User: The target is a ribosomal L7Ae/L30e/S12e/Gadd45 family protein from a Candidatus Woesearchaeota archaeon, and the binder is an antibody Fv.

Target: MAKPSDESGEIKKLLDAGKLVVGTDRTMKHLKNGSAKKVFLSKNVSQETHADVERYARLGGVDVVHAQLTSDEFGALCRRPFGISVLSVAKE

Starting design: VH: EVQLVESGGGLIQPGGSLRLSCVVSGFTSSQYADSWIRQAPGKGLEWVSVISHYGSTNYADSVKGRFTISRDSSQNTLYLQMNSLRAEDTAVYYCARLSEYSQAWGQGTLVTVSS VL: DIQMTQSPSPLSASVGDRVTITCQASQDISYNLNWYQQKPGKAPKLLIHDADMLQAGVPSRFSGSGSGTDFTFTISSLQPEDIATYYCQQFDIGTLTFGGGTKVEIK

Predicted structure:
Amino acid sequence: MAKPSDESGEIKKLLDAGKLVVGTDRTMKHLKNGSAKKVFLSKNVSQETHADVERYARLGGVDVVHAQLTSDEFGALCRRPFGISVLSVAKE
Amino acid sequence: EVQLVESGGGLIQPGGSLRLSCVVSGFTSSQYADSWIRQAPGKGLEWVSVISHYGSTNYADSVKGRFTISRDSSQNTLYLQMNSLRAEDTAVYYCARLSEYSQAWGQGTLVTVSS
Amino acid sequence: DIQMTQSPSPLSASVGDRVTITCQASQDISYNLNWYQQKPGKAPKLLIHDADMLQAGVPSRFSGSGSGTDFTFTISSLQPEDIATYYCQQFDIGTLTFGGGTKVEIK
């Protein structure tokens, strides 16, 4: 059985290419103005943030991935010393 | 409300050692980092060190090898061990707790390195 | 270390003026830049995170823009309480380097 896709590899590739949007505030800005393409939520994202992201993503037809990685692991991947709850990709 | 209080500053001669403490009180999310930032009298802000939520550390080049950041989360206390002190280390030292959205800063403690 | 160059310093302006402060990074830091206000005798206060994200409770006359290497901080209409020193700070590669600061004075 194929395992779910490894989002850590996808996230690292996007980060190295300079295409990853890091953080909840900027992601929400992009979701609200229709410029988000895909969103990654950390495994432990808060219910409030989860609900906000899902609401705007559904309105805009944006893919939302519920990652296997925690906010600590998102932070570490993005070289942040604190946890990061949300990552995204902007439309080209 | 998160509050940070620094202590341990004072007058020390060059070559000496000093340990700063920062006691954090109030509610903090579990995914924060802690940092030391200093400001020499009449000068700008200079980042000193950071310890991540998961315990990895980083330092400014000017203090690497001489200063060590650590914390005791059970006491909610951040430390900065300063060894081989130099005159240019004279500054007010602030501690700060950092998260994705917000920051809390202490009021600072003065370290003076002079003979 | 990434070098952060801030200008002008100092800056004199009149109440009501539009004030612009720039910050240049020695390498591409994307939008990984914060802006702080520091009043005499006080700890710095974060105003803008991630280049253009205004902190809660910060007046809307403050704004930020830019990405890559060139960043701008703007006060749309300078107020007397805005007398302070302003700093940029990068956080791109695990270090937290500050710019040299811009002291804003009323004149």

Where is the site?

Advisor: It combines target helix residues, including Thr24, Asp25, Arg26, Lys29 and Asp72, with loops at Val22 to Gly23 and Arg79 to Ser85. Numbering is sequential along each chain and follows no antibody scheme. All structures and effects on binding here are computed predictions, not measurements.

User: Light-chain Tyr31 lies against target Arg26 and hydrogen-bonds to the target Val22 backbone. Is the p.Tyr31Leu variant going to bind the target worse?

Advisor: No, it is predicted to bind better, and becomes the best design so far. Leucine loses the hydrogen bond and only grazes target Arg26, so the contacts do not explain the gain.

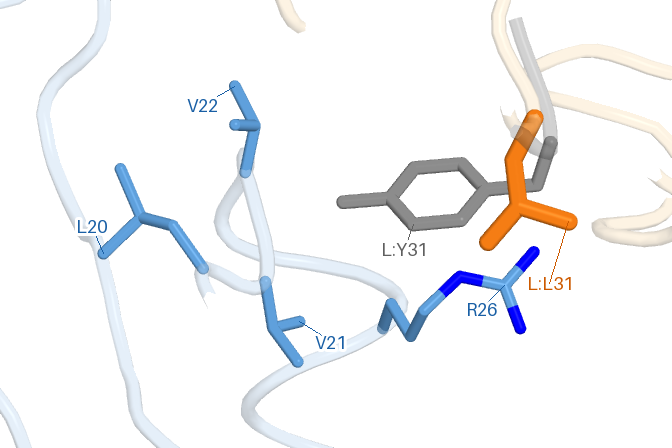
Light-chain p.Tyr31Leu is shown near target Val22 and Arg26, with the old side chain gray, the new one orange and target residues blue. In every panel, a dashed line is a polar contact in that particular model; only those that persist from model to model count as bonds in the text.

User: Heavy-chain Glu100 hydrogen-bonds to target Thr24 and Ser85 and rests on Phe82 and Ile84. Would p.Glu100Asp make a stronger or a weaker candidate?

Advisor: Neither; it seems equivalent in the prediction, so glutamate stays. Aspartate keeps the packing and the bond to the target Thr24 backbone, which may suffice, although its other hydrogen bonds and those from heavy-chain Tyr101 disappear.

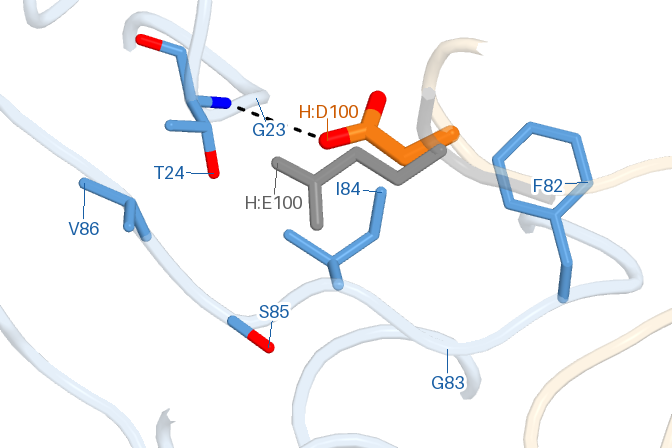
Heavy-chain p.Glu100Asp is shown with target Thr24, Phe82, Ile84 and Ser85.

User: Heavy-chain His53 presses against and hydrogen-bonds to target Asp72, and pairs backbones with target Pro81. Would p.His53Ser bind less well than the best design so far?

Advisor: No, it is expected to bind better, and is carried forward. Serine keeps both bonds and adds another to the target Pro81 backbone, while heavy-chain Tyr54 gains one to the target Arg80 backbone. A smaller side chain may let the loops fit together more closely.

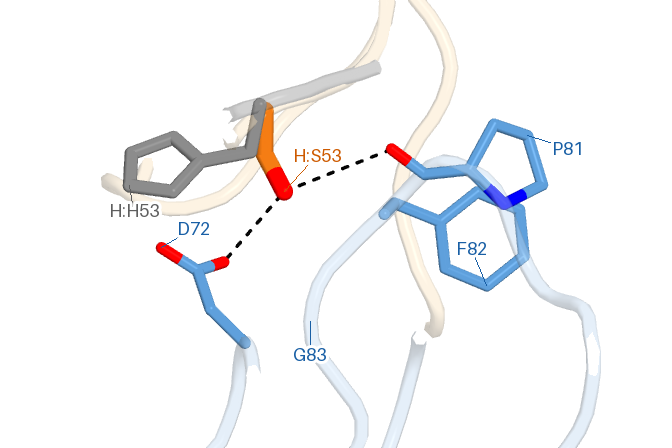
Heavy-chain p.His53Ser is shown with target Asp72, Pro81 and Phe82.

User: Light-chain Ile93 has no consistent target contact at this stage. Is p.Ile93Gly going to bind worse?

Advisor: No, about equally, by prediction, and isoleucine stays. Glycine just brushes target Arg79, and there is probably little side-chain contact to lose.

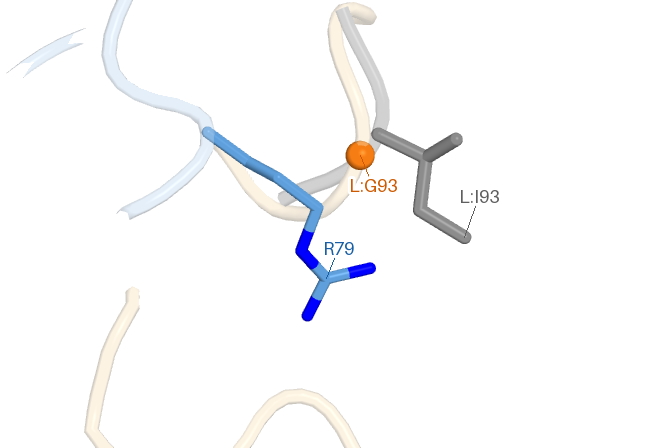
Light-chain p.Ile93Gly is shown with target Arg79.

User: Heavy-chain Ser99 only grazes target Phe82. Would p.Ser99Thr be a stronger or a weaker candidate?

Advisor: Neither; it is modelled as equivalent, and serine remains. Threonine also just grazes that ring, so its extra methyl apparently adds no useful packing.

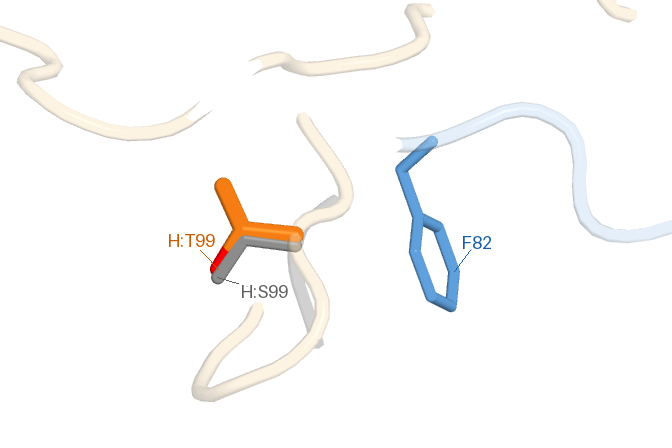
Heavy-chain p.Ser99Thr is shown with target Phe82.

User: Light-chain Met53 lies across target Asp25, Arg26 and Lys29. Would p.Met53Leu bind less well than the best design so far?

Advisor: No, about as well in the prediction, so methionine stays. Leucine loses target Lys29 but still covers Asp25 and Arg26, which seems enough.

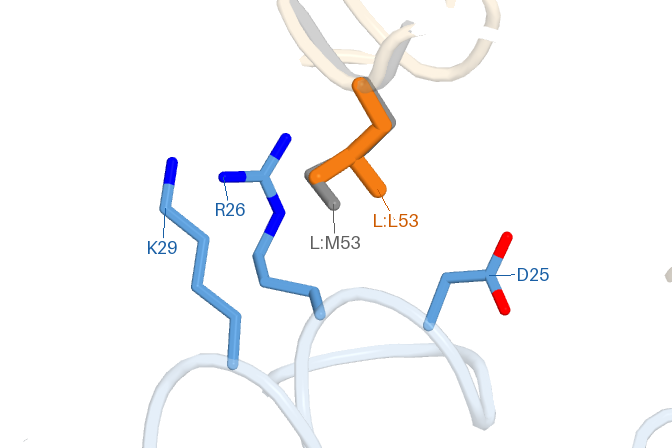
Light-chain p.Met53Leu is shown with target Asp25, Arg26 and Lys29.

User: Take heavy-chain p.Gln31Asp with light-chain p.Asn32Ser + p.Met53Phe + p.Gly94Pro. Gln31 pairs backbones with target Gly83, Asn32 hydrogen-bonds to target Arg80, Met53 covers the same helix patch, and Gly94 has no stable contact. Is this variant going to bind worse?

Advisor: No, it is predicted to bind better, and all four replacements are kept. Heavy-chain Asp31 retains the backbone bond and now also rests on target Gly83. Light-chain Ser32 and Phe53 preserve their predecessors' contacts, while Pro94 still makes no lasting one.

Target Phe82 gains packing from heavy-chain Ala33 and Ser53 and light-chain Phe91, but loses heavy-chain Leu98. The extra bond from heavy-chain Ser53 to target Pro81 also goes, as does a salt bridge from light-chain Asp50 to target Arg80. Better enclosure of target Phe82 may outweigh these losses, but no single replacement can be credited.

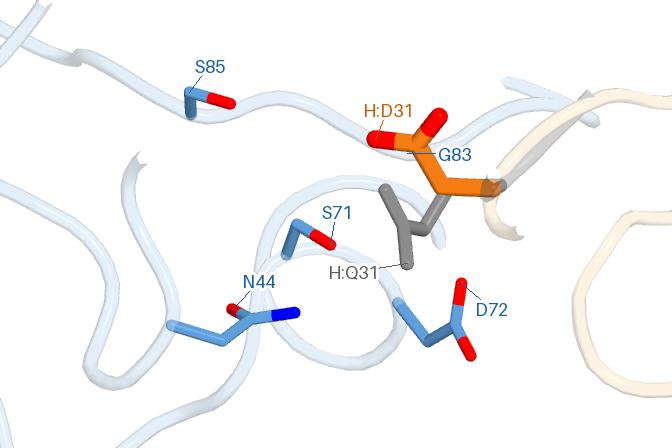
Heavy-chain p.Gln31Asp is shown with target Ser71, Asp72 and Gly83.

User: Light-chain Asp92 forms a salt bridge with target Arg79. Would p.Asp92Asn be a stronger or a weaker candidate?

Advisor: Neither; computed binding is equivalent, and aspartate stays. Neutral asparagine only skims target Cys78, Arg79 and Arg80. The bridge may add little, as is common where water competes for the charges.

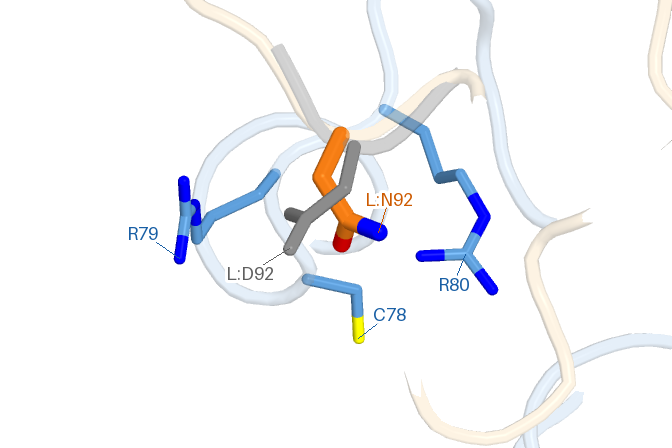
Light-chain p.Asp92Asn is shown with target Cys78, Arg79 and Arg80.

User: Heavy-chain Tyr32 scarcely reaches target Phe82. Would p.Tyr32Leu bind less well than the best design so far?

Advisor: No, it is expected to bind about as well, and tyrosine remains. Leucine has no persistent target contact, suggesting that the ring's light touch matters little.

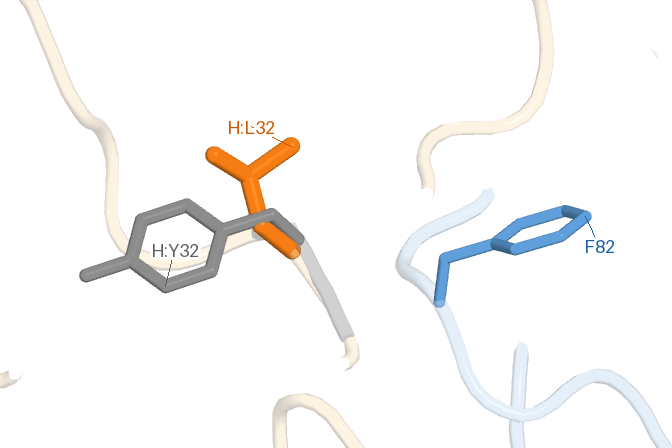
Heavy-chain p.Tyr32Leu is shown with target Phe82.

User: Back at light-chain Asp92 and its bridge to target Arg79, is p.Asp92Glu going to bind worse?

Advisor: No, about equally in the prediction, so it is not adopted. Glutamate keeps the bridge, though light-chain Ile93 loses packing against target Arg80. Taken with asparagine, this suggests that neither exact length nor charge is critical here.

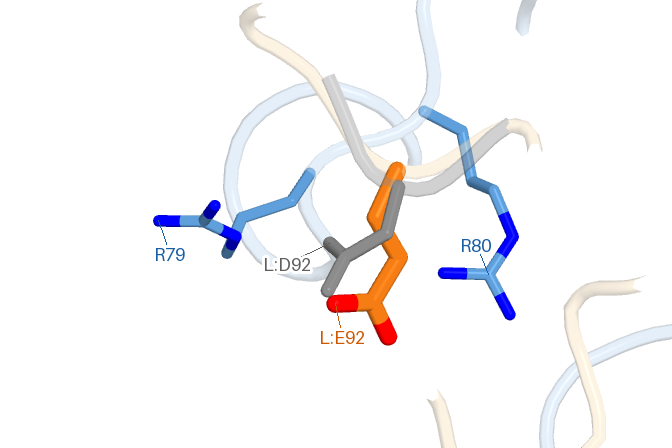
Light-chain p.Asp92Glu is shown with target Arg79 and Arg80.

User: Consider heavy-chain p.Ser52Phe + p.Ser53Tyr + p.Glu100Leu with light-chain p.Phe53Gln. Ser52 rests on target Pro81, and Ser53 bonds to target Asp72 and Pro81 and touches Phe82. Glu100 bonds to target Thr24 and lies against Gly23, Phe82 and Ile84, while Phe53 covers target Asp25, Arg26 and Lys29. Would this be a stronger or a weaker candidate?

Advisor: Far weaker, the prediction suggests, and it is discarded. The antibody cannot be placed reliably, so no new contacts can be described. Aromatic rings may crowd the loop around target Pro81, and leucine cannot make glutamate's side-chain hydrogen bonds, but the loss cannot be assigned to any one replacement.

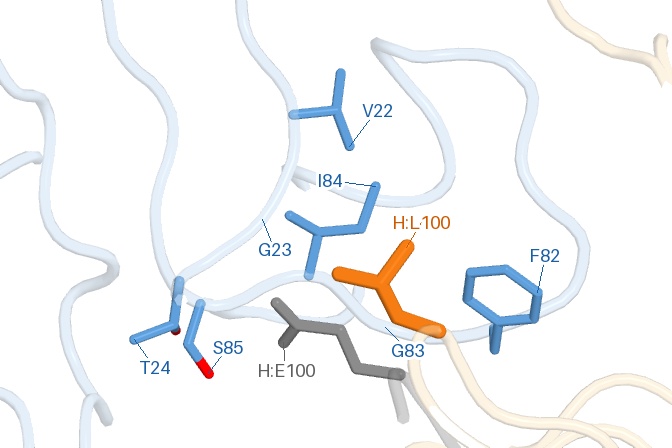
Heavy-chain p.Glu100Leu is shown with target Gly23, Thr24, Phe82 and Ile84.

User: Now take heavy-chain p.Ser53Gly + p.Ser99Arg with light-chain p.Phe91Tyr + p.Asp92Asn. Ser53 has the contacts just described, Ser99 grazes target Phe82, Phe91 lies against target Arg80 and Phe82, and Asp92 bridges to target Arg79. Would this bind less well than the best design so far?

Advisor: No, about as well by prediction, and none is kept. Heavy-chain Gly53 and Arg99 and light-chain Asn92 make only glancing contacts, while light-chain Tyr91 preserves the aromatic packing. Light-chain Asp50 gains a salt bridge to target Arg26, so gains may be masking losses.

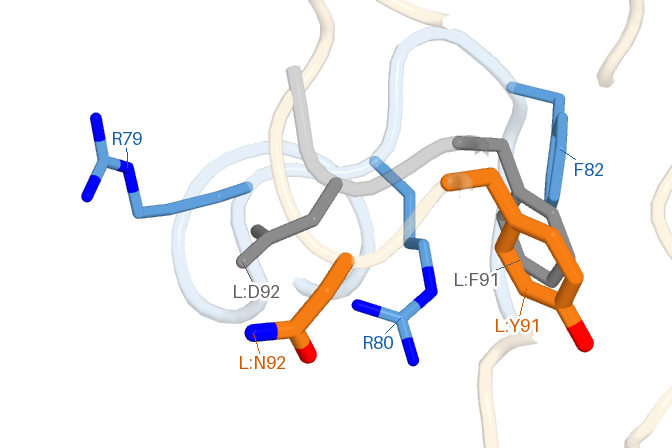
Light-chain p.Phe91Tyr + p.Asp92Asn is shown with target Arg79, Arg80 and Phe82.

User: Heavy-chain Tyr54 rests on target Asp72 and Ala76 and bonds to the target Arg80 backbone. Is p.Tyr54Met going to bind worse?

Advisor: No, modelled binding is about equal, and tyrosine stays. Methionine lies against target Asp72 and Glu73 without that hydrogen bond, which therefore seems dispensable.

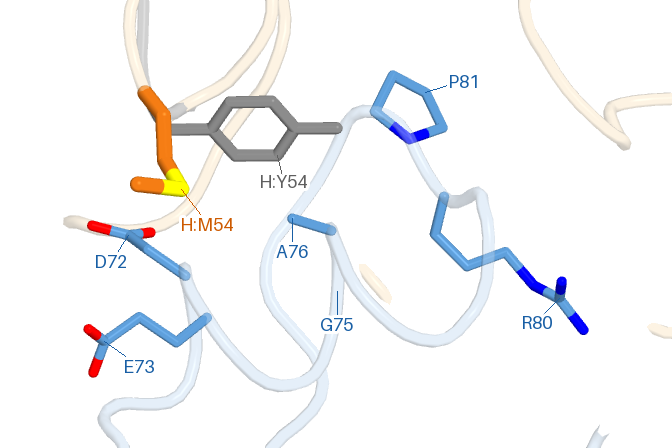
Heavy-chain p.Tyr54Met is shown with target Asp72, Glu73, Ala76 and Arg80.

User: With heavy-chain Ser99 just brushing target Phe82, would p.Ser99Gly be a stronger or a weaker candidate?

Advisor: Neither; it is predicted to be equivalent, and serine stays. Glycine keeps the faint contact, so the hydroxyl appears unnecessary.

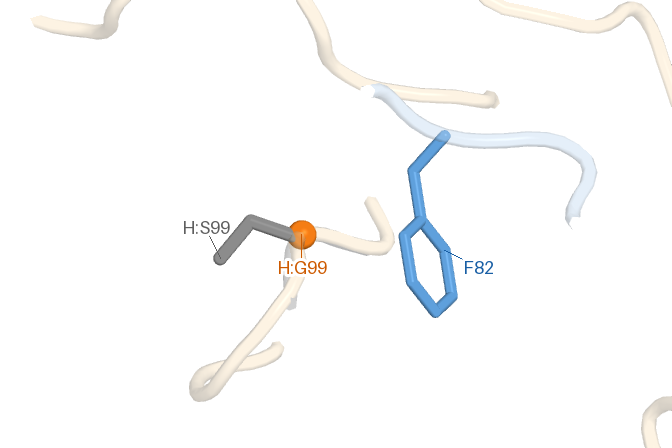
Heavy-chain p.Ser99Gly is shown with target Phe82.

User: At that same marginal contact, would heavy-chain p.Ser99Phe bind less well than the best design so far?

Advisor: No, about as well, as computed, and it is not adopted. Even phenylalanine hardly reaches target Phe82, perhaps because this side chain points away from the interface.

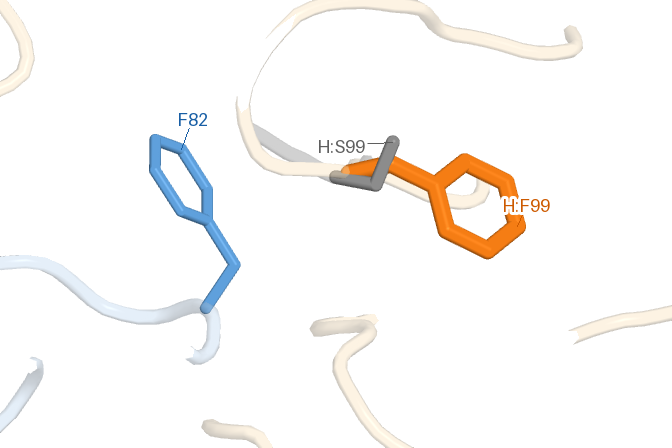
Heavy-chain p.Ser99Phe is shown with target Phe82.

User: Returning to heavy-chain Tyr54, which contacts target Asp72, Ala76 and Arg80, is p.Tyr54Val going to bind worse?

Advisor: No, about equally in the prediction, so tyrosine remains. Valine keeps only the packing against target Asp72. Tyrosine and methionine share that contact, which may be all this position needs.

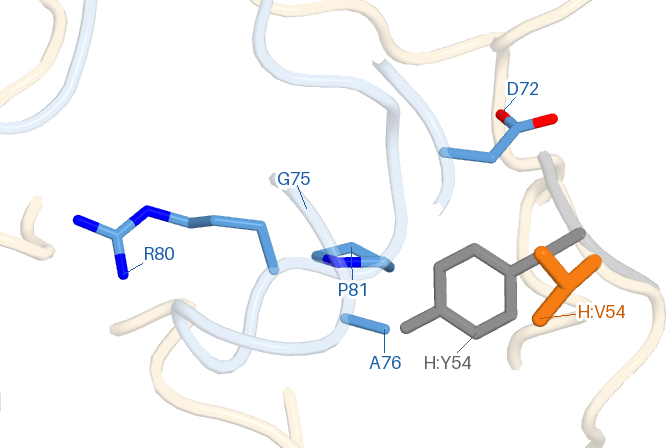
Heavy-chain p.Tyr54Val is shown with target Asp72, Ala76 and Arg80.

User: Which design is best overall?

Advisor: It carries heavy-chain p.Gln31Asp + p.His53Ser and light-chain p.Tyr31Leu + p.Asn32Ser + p.Met53Phe + p.Gly94Pro. It is predicted to bind far better than the starting design, with a confidently modelled interface.

Final design: VH: EVQLVESGGGLIQPGGSLRLSCVVSGFTSSDYADSWIRQAPGKGLEWVSVISSYGSTNYADSVKGRFTISRDSSQNTLYLQMNSLRAEDTAVYYCARLSEYSQAWGQGTLVTVSS VL: DIQMTQSPSPLSASVGDRVTITCQASQDISLSLNWYQQKPGKAPKLLIHDADFLQAGVPSRFSGSGSGTDFTFTISSLQPEDIATYYCQQFDIPTLTFGGGTKVEIK

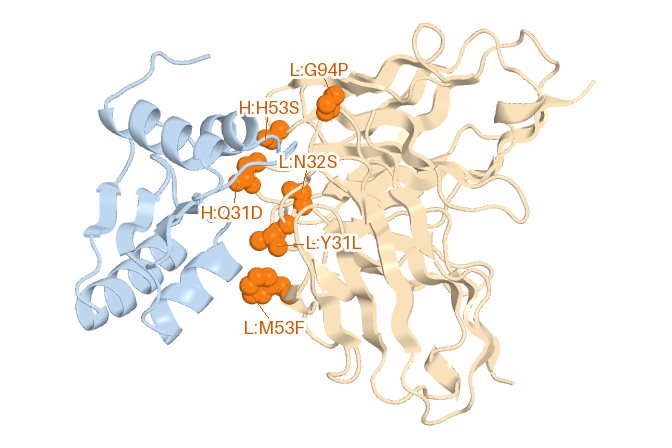
The final complex shows the target in pale blue and the binder in pale orange, with side chains that differ from the start as orange spheres.

User: What does this target want from a binder?

Advisor: The predictions favor a close fit around target Pro81 and Phe82, supplied by small heavy-chain Ala33, Ser52 and Ser53 and an aromatic ring at light-chain 91. Heavy-chain Asp31 and Ser53 and light-chain Ile93 hold that loop through backbone hydrogen bonds, and light-chain Ser32 bonds to target Arg80. An acidic side chain at heavy-chain 100 bonds to target Thr24.

Along the helix bearing target Asp25 and Arg26, they favor leucine over tyrosine at light-chain 31 and suit a hydrophobic side chain at light-chain 53, beside polar contacts from light-chain His49, Asp50 and Asp52.

Heavy-chain 32, 54 and 99 and light-chain 92 and 93 tolerate the replacements tried without predicted gain. The combination to avoid is bulky rings at heavy-chain 52 and 53 together with loss of the acid at heavy-chain 100 and a polar residue at light-chain 53, though their separate effects are unknown.